Our target is a STAS/SEC14 domain-containing protein from Ramlibacter sp.: MDITMNAEPFRYSIERLGTHIEVRVTGNATLDEFVALIDAMAFETRKHRDRRALVNLLQVVNELKFTDHFQIGEEAARKLQNLDRLASIVPPDRITRTSEKVAQHKGMELRVFTDHAEALGWLIAV

And here is our starting design, a 69-residue minibinder: SEERIEEIEDDAFRRLFDHYKAGAHSRRTWRLLDELWERKGEDAVLIAAAAHFYIGIDMEEAVRGLLAQ

A model of the two together, with the target as the first chain:
């Protein structure tokens, strides 16, 4: 029996911080919404020539499946190749390396972290 | 060794992704892989993949075996 749960709407903001952009994501995120976010990031980062992005997912609630992470990693690698580095920050209980491994297999510098300071350190290192 | 295990897991993961892209295996098998991941984590998925690719166990059989544990 399917039960449709009322969920927080998907929201994101993009803030430009000199060394990188920070994308803060909140609410219930579906696969399609993550793909739409990747599209928005691709547009924004090319428009402003951003090279480094941090995606803060600490406030995200999602029900992504294992195979959804294959698609996310592939979409990021295809659409965000203009970036030198992409860091994602996720809650420790939701960490998976699947999208990271897919993106890296496709040649993209994407890493997943559970700590903002660690992610930022890697992201902006020379 | 740990380095050898990581190499096997990375190769199994890569081959699993290639199969996903190619449309290999039934939709039911992929739903079982999603279930295995959700219930037992990413390591269990990699073990099932390694059993399939290196030992030749049918993918659905490998996944169901791990779900039963």
């Amino acid at each position: 029996m399917d039960i449709t749960m009322n969920a927080e709407p998907f929201r994101y903001s993009i803030e430009r911080l000199g060394t990188h952009i920070e994308v803060r994501v909140t609410g219930n995120a579906t696969l399609d919404e993550f793909v739409a976010l990747i599209d928005a990031m691709a547009f924004e980062t090319r428009k402003h020539r951003d090279r480094r992005a941090l995606v803060n997912l600490l406030q995200v609630v999602n029900e992504l499946k294992f195979t959804d992470h294959f698609q996310i990693g592939e979409e990021a690698a295809r659409k965000l190749q203009n970036l030198d580095r992409l860091a994602s920050i996720v809650p420790p209980d939701r960490i998976t390396r699947t999208s990271e491994k897919v993106a890296q297999h496709k040649g993209m510098e994407l890493r997943v972290f559970t700590d903002h300071a660690e992610a930022l350190g890697w992201l902006i290192a020379v | 060794s740990e380095e050898r295990i990581e190499e096997i897991e990375d190769d199994a993961f890569r081959r699993l992704f290639d199969h996903y892209k190619a449309g290999a295996h039934s939709r039911r098998t992929w739903r079982l892989l999603d279930e295995l991941w959700e219930r037992k984590g990413e390591d269990a998925v990699l073990i099932a993949a390694a059993a399939h690719f290196y030992i030749g166990i049918d993918m659905e059989e490998a996944v169901r075996g791990l779900l039963a544990q």

The site is mostly helical. The target offers a hydrophobic patch of Phe66, Phe70 and Val102, bordered by polar residues including Thr67, Glu74, Lys101 and His105, and by a loop carrying Thr96 and Arg97. The binder lays its first helix across the patch, with support from its second and third.

Every structure and binding effect here comes from computation rather than measurement. We compare each design with the best so far, which we call the parent.

## Design 1: D18E

It seems that the D18E variant binds about as strongly as the parent in the prediction. On the binder's first helix, Asp18 only grazes target His105, while the longer glutamate reaches it with a hydrogen bond. That brings no clear benefit, so we keep the parent.

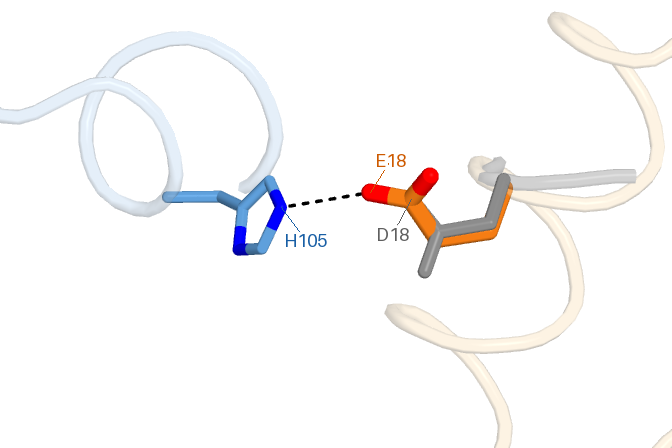
Here is D18E beside target His105, with the old side chain gray, the new one orange and the target blue. Each close-up shows one of several predicted models, with close polar atoms joined by dashes; the text counts only contacts that most of the models share.

## Design 2: Y20V

The binder with Y20V is predicted to underperform the parent badly. Binder Tyr20 lies against target Thr67, Phe70 and Gln71, and hydrogen bonds to Gln71. With valine, no reliable bound arrangement emerges, perhaps because it is too short to cover that surface.

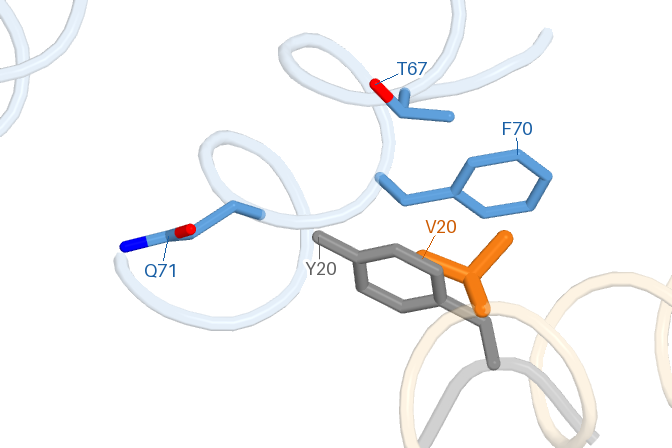
Y20V is shown with target Thr67, Phe70 and Gln71.

## Design 3: F17Y+Y54H+I55V

Next comes F17Y+Y54H+I55V, and predicted binding improves. Binder Tyr17 keeps the old ring's contacts with target Phe70, Val102 and His105, and adds a hydrogen bond to Glu74. Positions 54 and 55, on the binder's third helix, make no lasting target contact before or after. The new hydroxyl is therefore the likeliest explanation, though we haven't isolated it. All three mutations go forward.

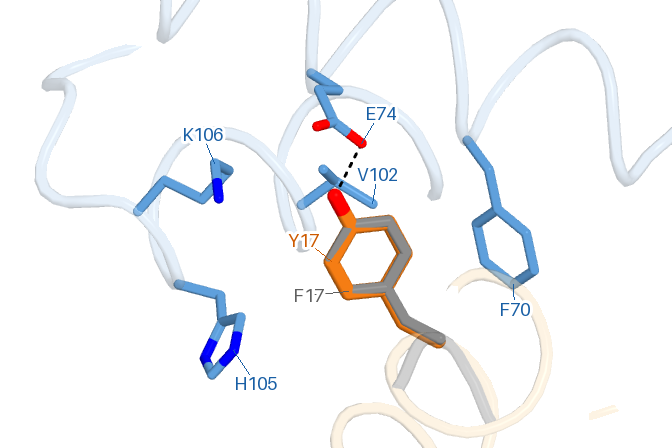
F17Y appears among target Phe70, Glu74, Val102, His105 and Lys106.

## Design 4: F13H+D18E+D34S

The modelled interface after F13H+D18E+D34S is plausibly far less stable. At binder position 13, histidine keeps target Thr98 and Lys101 but loses the hydrophobic Phe70 and Val102. On the second helix, serine gives up Asp34's hydrogen bonds to the target backbone at Phe66 and Thr67. Either loss could matter, and binder Glu18 finds no steady partner this time.

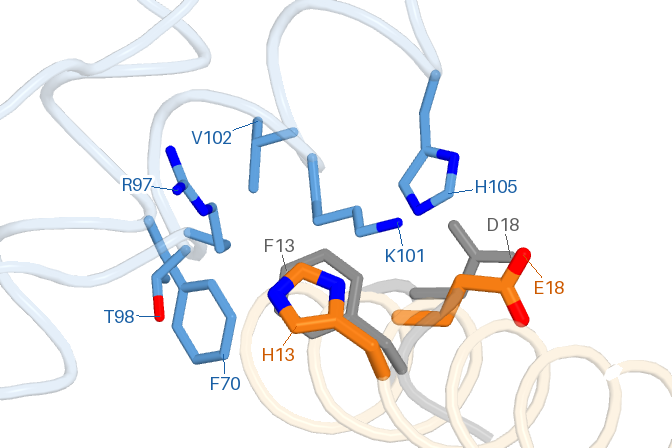
F13H and D18E are drawn with target Phe70, Thr98, Lys101, Val102 and His105.

## Design 5: L16E

The L16E variant's predicted engagement with the target likely fades sharply. Binder Leu16 rests against target Phe66 and Phe70, and with glutamate there, the binder cannot be placed with confidence. Burying a charge against two aromatic rings is probably too costly.

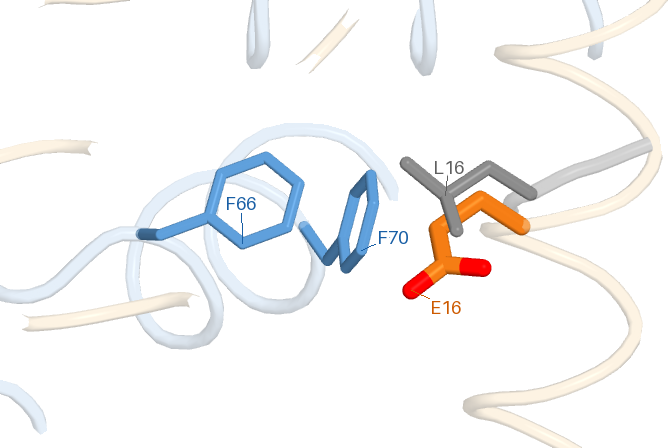
L16E faces target Phe66 and Phe70.

## Design 6: F13L+L16I+Y17W

If you make F13L+L16I+Y17W, computed binding goes down a long way. Binder Ile16 retains both target phenylalanines, while Leu13 trades target Thr98 and Val102 for Phe66. Binder Trp17 still hydrogen bonds to target Glu74 but leaves Val102 and His105, and binder Tyr20 loses its hold on target Phe70 and its bond to Gln71. The bulkier ring may disturb its neighbours, but we cannot blame one mutation.

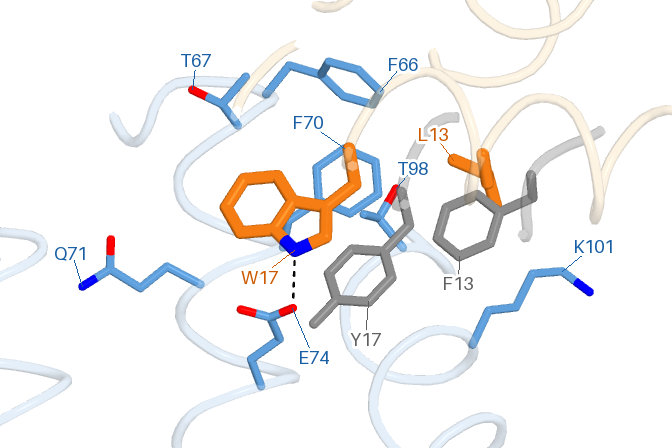
Y17W and F13L are shown with target Phe66, Phe70, Gln71, Glu74 and Lys101.

## Design 7: E6R+K21R+W37Y

The E6R+K21R+W37Y variant seems, as modelled, to bind about as strongly as the parent. On the binder's second helix, Tyr37 keeps tryptophan's packing and adds hydrogen bonds to target His69 and Thr96. But binder Arg21 loses lysine's salt bridge to target Glu74 and sits near the positive Lys106. Binder position 6 stays out of contact. Gains and losses may cancel, and the parent stays.

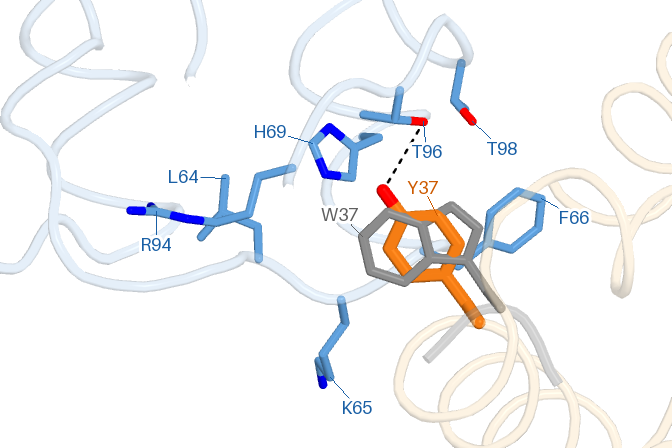
W37Y sits beside target Lys65, Phe66, His69 and Thr96.

## Design 8: F13Y

The binder with F13Y is predicted to outbind the parent. This first-helix ring leaves target Phe70 and Val102 for Arg97, keeping Thr98 and Lys101. Tyrosine may suit that polar rim. Binder Tyr17 also gains target Lys106, although binder Glu42 loses some contacts, so the explanation is incomplete. We carry F13Y forward.

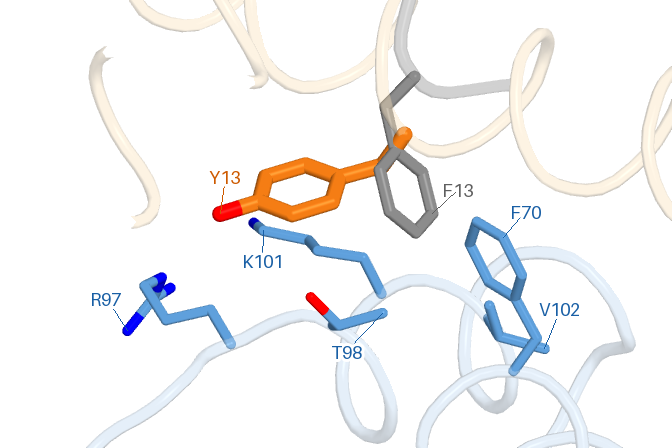
F13Y appears with target Phe70, Arg97, Thr98, Lys101 and Val102.

## Design 9: L16I+D18A+D34A

Now consider L16I+D18A+D34A: predicted binding worsens greatly. Binder Ile16 loses target Phe70, and Ala18 gives up a glancing contact with target His105. Alanine at binder position 34 cannot reproduce aspartate's hydrogen bonds to target Phe66 and Thr67. As in design 4, losing those bonds accompanies a large drop, which suggests an anchoring role.

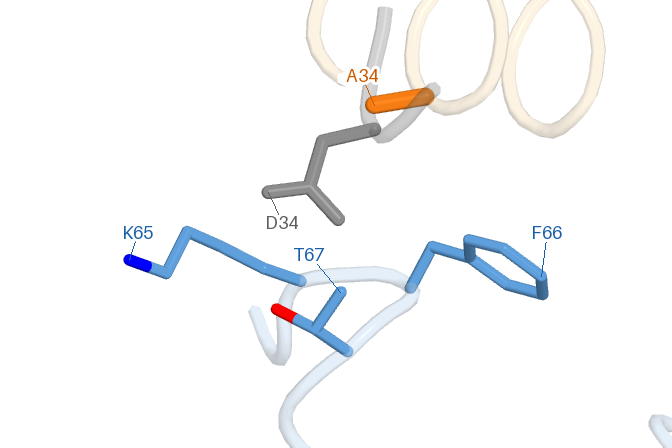
D34A is drawn against target Lys65, Phe66 and Thr67.

## Design 10: L16I+D34N+E42L

After L16I+D34N+E42L, the computed interface is plausibly much less stable. Binder Ile16 only brushes the target phenylalanines, and Asn34 keeps the backbone bond to target Phe66 but loses the bonds to Thr67. On the third helix, Leu42 touches target Arg97 but cannot replace glutamate's hydrogen bonds to Thr96, Arg97 and Thr98. All three helices lose contacts, so the cause may be shared.

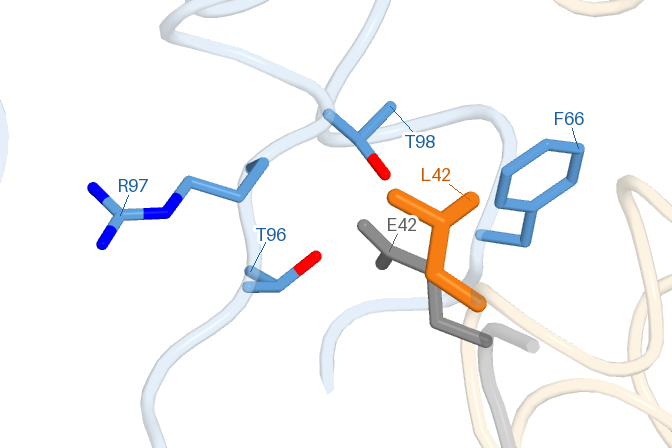
E42L is shown near target Phe66, Thr96, Arg97 and Thr98.

## Design 11: Y13L+K21R+W37F

The Y13L+K21R+W37F variant's modelled engagement likely remains steady. Binder Leu13 exchanges target Arg97 for Phe66 and Phe70. Binder Arg21 keeps the salt bridge to target Glu74, though close to the like-charged Lys106. Binder Phe37 covers the same residues as tryptophan, so a smaller ring appears sufficient. We keep the parent.

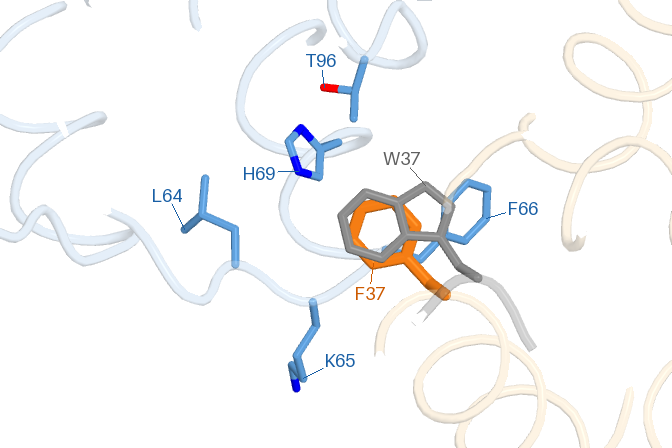
W37F lies beside target Leu64, Lys65, Phe66, His69 and Thr96.

## Design 12: Y13L

If you make Y13L alone, predicted binding goes down. Leucine again gains target Phe66 and Phe70 and loses Arg97, so extra hydrophobic contact does not guarantee improvement. This suggests that K21R, W37F or both offset a cost in the previous design.

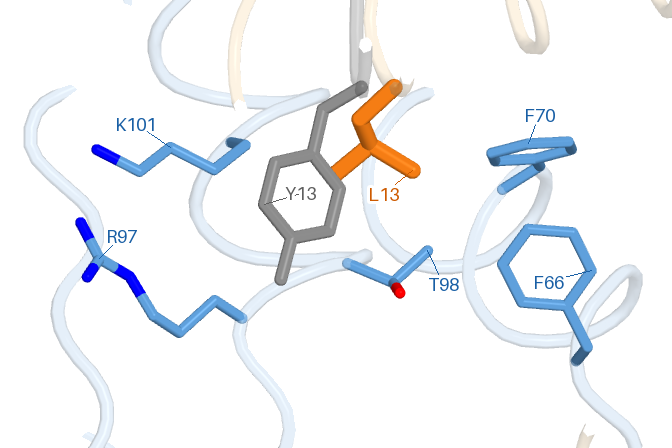
Y13L appears with target Phe66, Phe70, Arg97, Thr98 and Lys101.

## Design 13: Y13L+R14P+W37F

It seems from the prediction that Y13L+R14P+W37F binds more strongly than the parent. Binder Leu13 now reaches target Phe66 while retaining Arg97, which binder Glu9 and Glu42 also contact. Pro14 keeps arginine's contact with target His105, joined there by binder Asp18, and Phe37 preserves tryptophan's partners.

Proline usually disrupts a helix, and here it might adjust how the first helix sits. That is an inference, since we haven't seen R14P alone. This design becomes the parent.

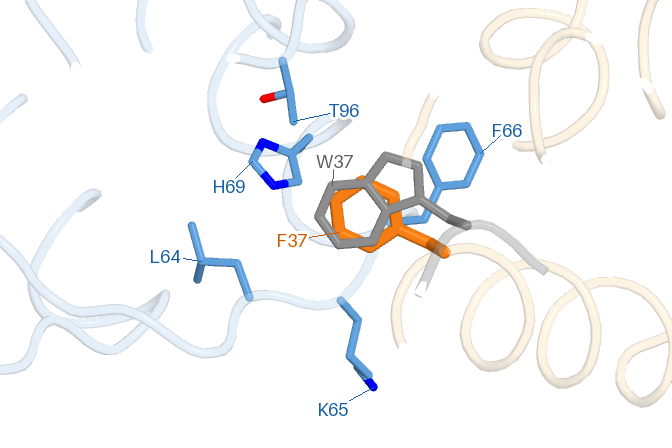
W37F is shown with target Leu64, Lys65, Phe66, His69 and Thr96.

## Design 14: Y17V

The binder with Y17V is expected to fall far short of the parent. Valine still touches target Phe70 and Val102, but loses His105, Lys106 and the hydrogen bond to Glu74. This first-helix position apparently needs enough reach to span both the hydrophobic patch and its polar edge.

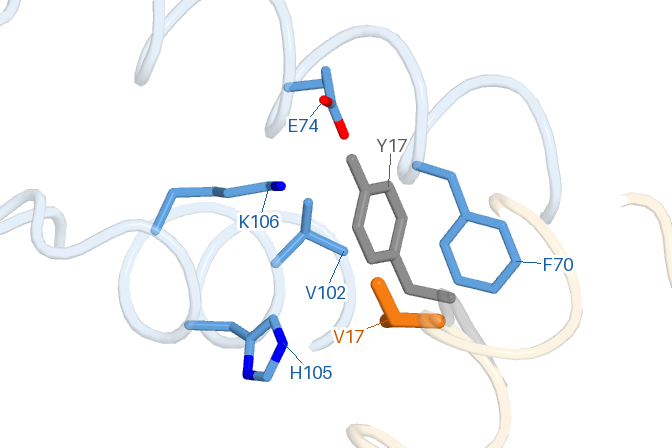
Y17V is drawn among target Phe70, Glu74, Val102, His105 and Lys106.

## Design 15: D10E+L16W+Y20I

We turn to D10E+L16W+Y20I, where computed binding worsens greatly. Binder Glu10 keeps its charge yet loses aspartate's salt bridge to target Lys101. Trp16 adds target Val102, Ile20 loses target Thr67, and binder Leu13 comes away from target Phe66 and Arg97. Crowding by tryptophan could contribute, as could losing the ring at position 20.

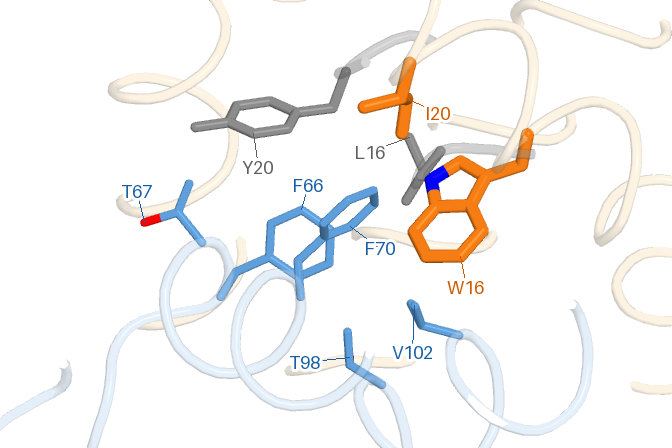
L16W and Y20I face target Phe66, Thr67, Phe70, Thr98 and Val102.

## Design 16: L13Y+Y20R+F37Y

The predicted interface after L13Y+Y20R+F37Y is plausibly far less stable. Binder positions 13 and 20 keep their partners, while Tyr37 loses target His69 and Thr96. Tyrosine was tolerated at both 13 and 37 earlier, so suspicion falls on Arg20 or the changed background. The contacts don't settle it.

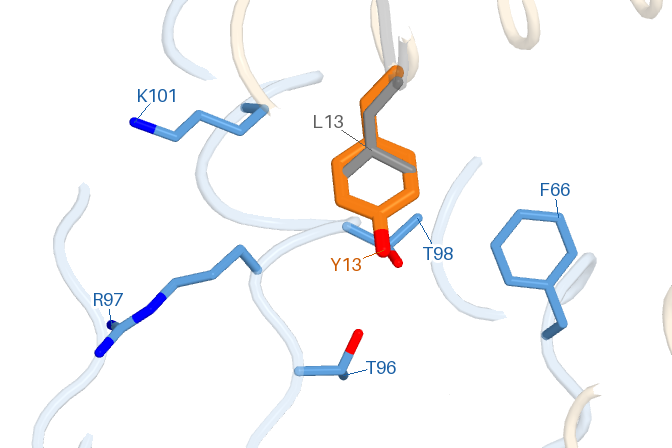
L13Y appears beside target Phe66, Thr96, Arg97, Thr98 and Lys101.

## Design 17: K21R+E42D+V45P

The K21R+E42D+V45P variant's computed engagement likely fades sharply. Binder Arg21 keeps the salt bridge to target Glu74, and Pro45 still touches target Phe66. The shorter Asp42, however, loses glutamate's hydrogen bonds to target Arg97 and Thr98. Lost reach is one plausible cause, and proline distorting the third helix is another.

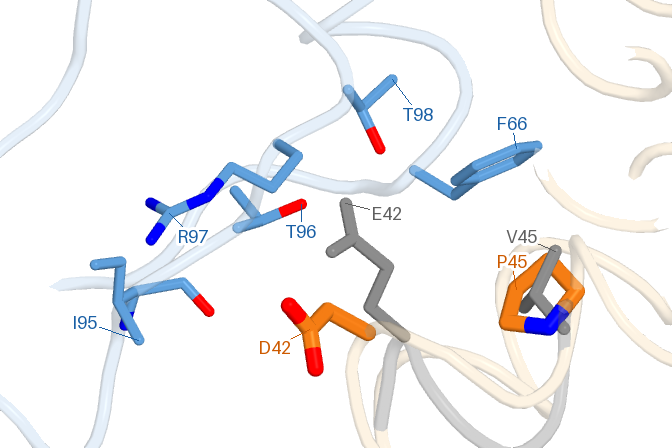
E42D and V45P are shown with target Phe66, Thr96, Arg97 and Thr98.

## What this target wants

Our best is design 13, which carries F13L+R14P+F17Y+W37F+Y54H+I55V relative to the start: SEERIEEIEDDALPRLYDHYKAGAHSRRTWRLLDELFERKGEDAVLIAAAAHFHVGIDMEEAVRGLLAQ

It is predicted to bind far better than the starting design, and its interface is modelled with confidence.

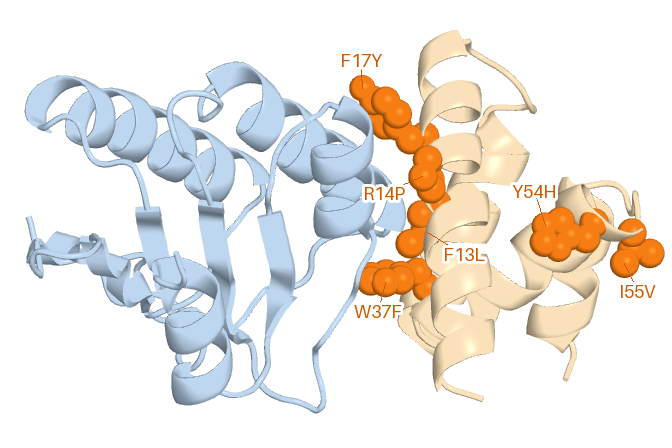
The whole complex shows the target in pale blue and the binder in pale orange, with changed side chains as orange spheres.

The predictions favor a first helix that covers target Phe66, Phe70 and Val102, with leucine at binder position 16 and tyrosines at 17 and 20, the former also bonding to target Glu74. Binder position 13 depends on context: tyrosine wins as a single change, while leucine works alongside Pro14 and Phe37. Both favored arrangements touch target Arg97.

Around that core, they favor keeping a ring at binder position 37, where only aromatics were tried, and well-placed polar groups. Binder Asp34 and Glu42 hydrogen bond to the target backbone, while Asp10 and Lys21 pair with target Lys101 and Glu74, respectively. The evidence for these comes from combined mutations.

The clearest things to avoid in the binder are a negative charge at 16 and a small side chain like valine at 17 or 20. More tentatively, the predictions favor leaving the acids at 34 and 42 with both their charge and their length.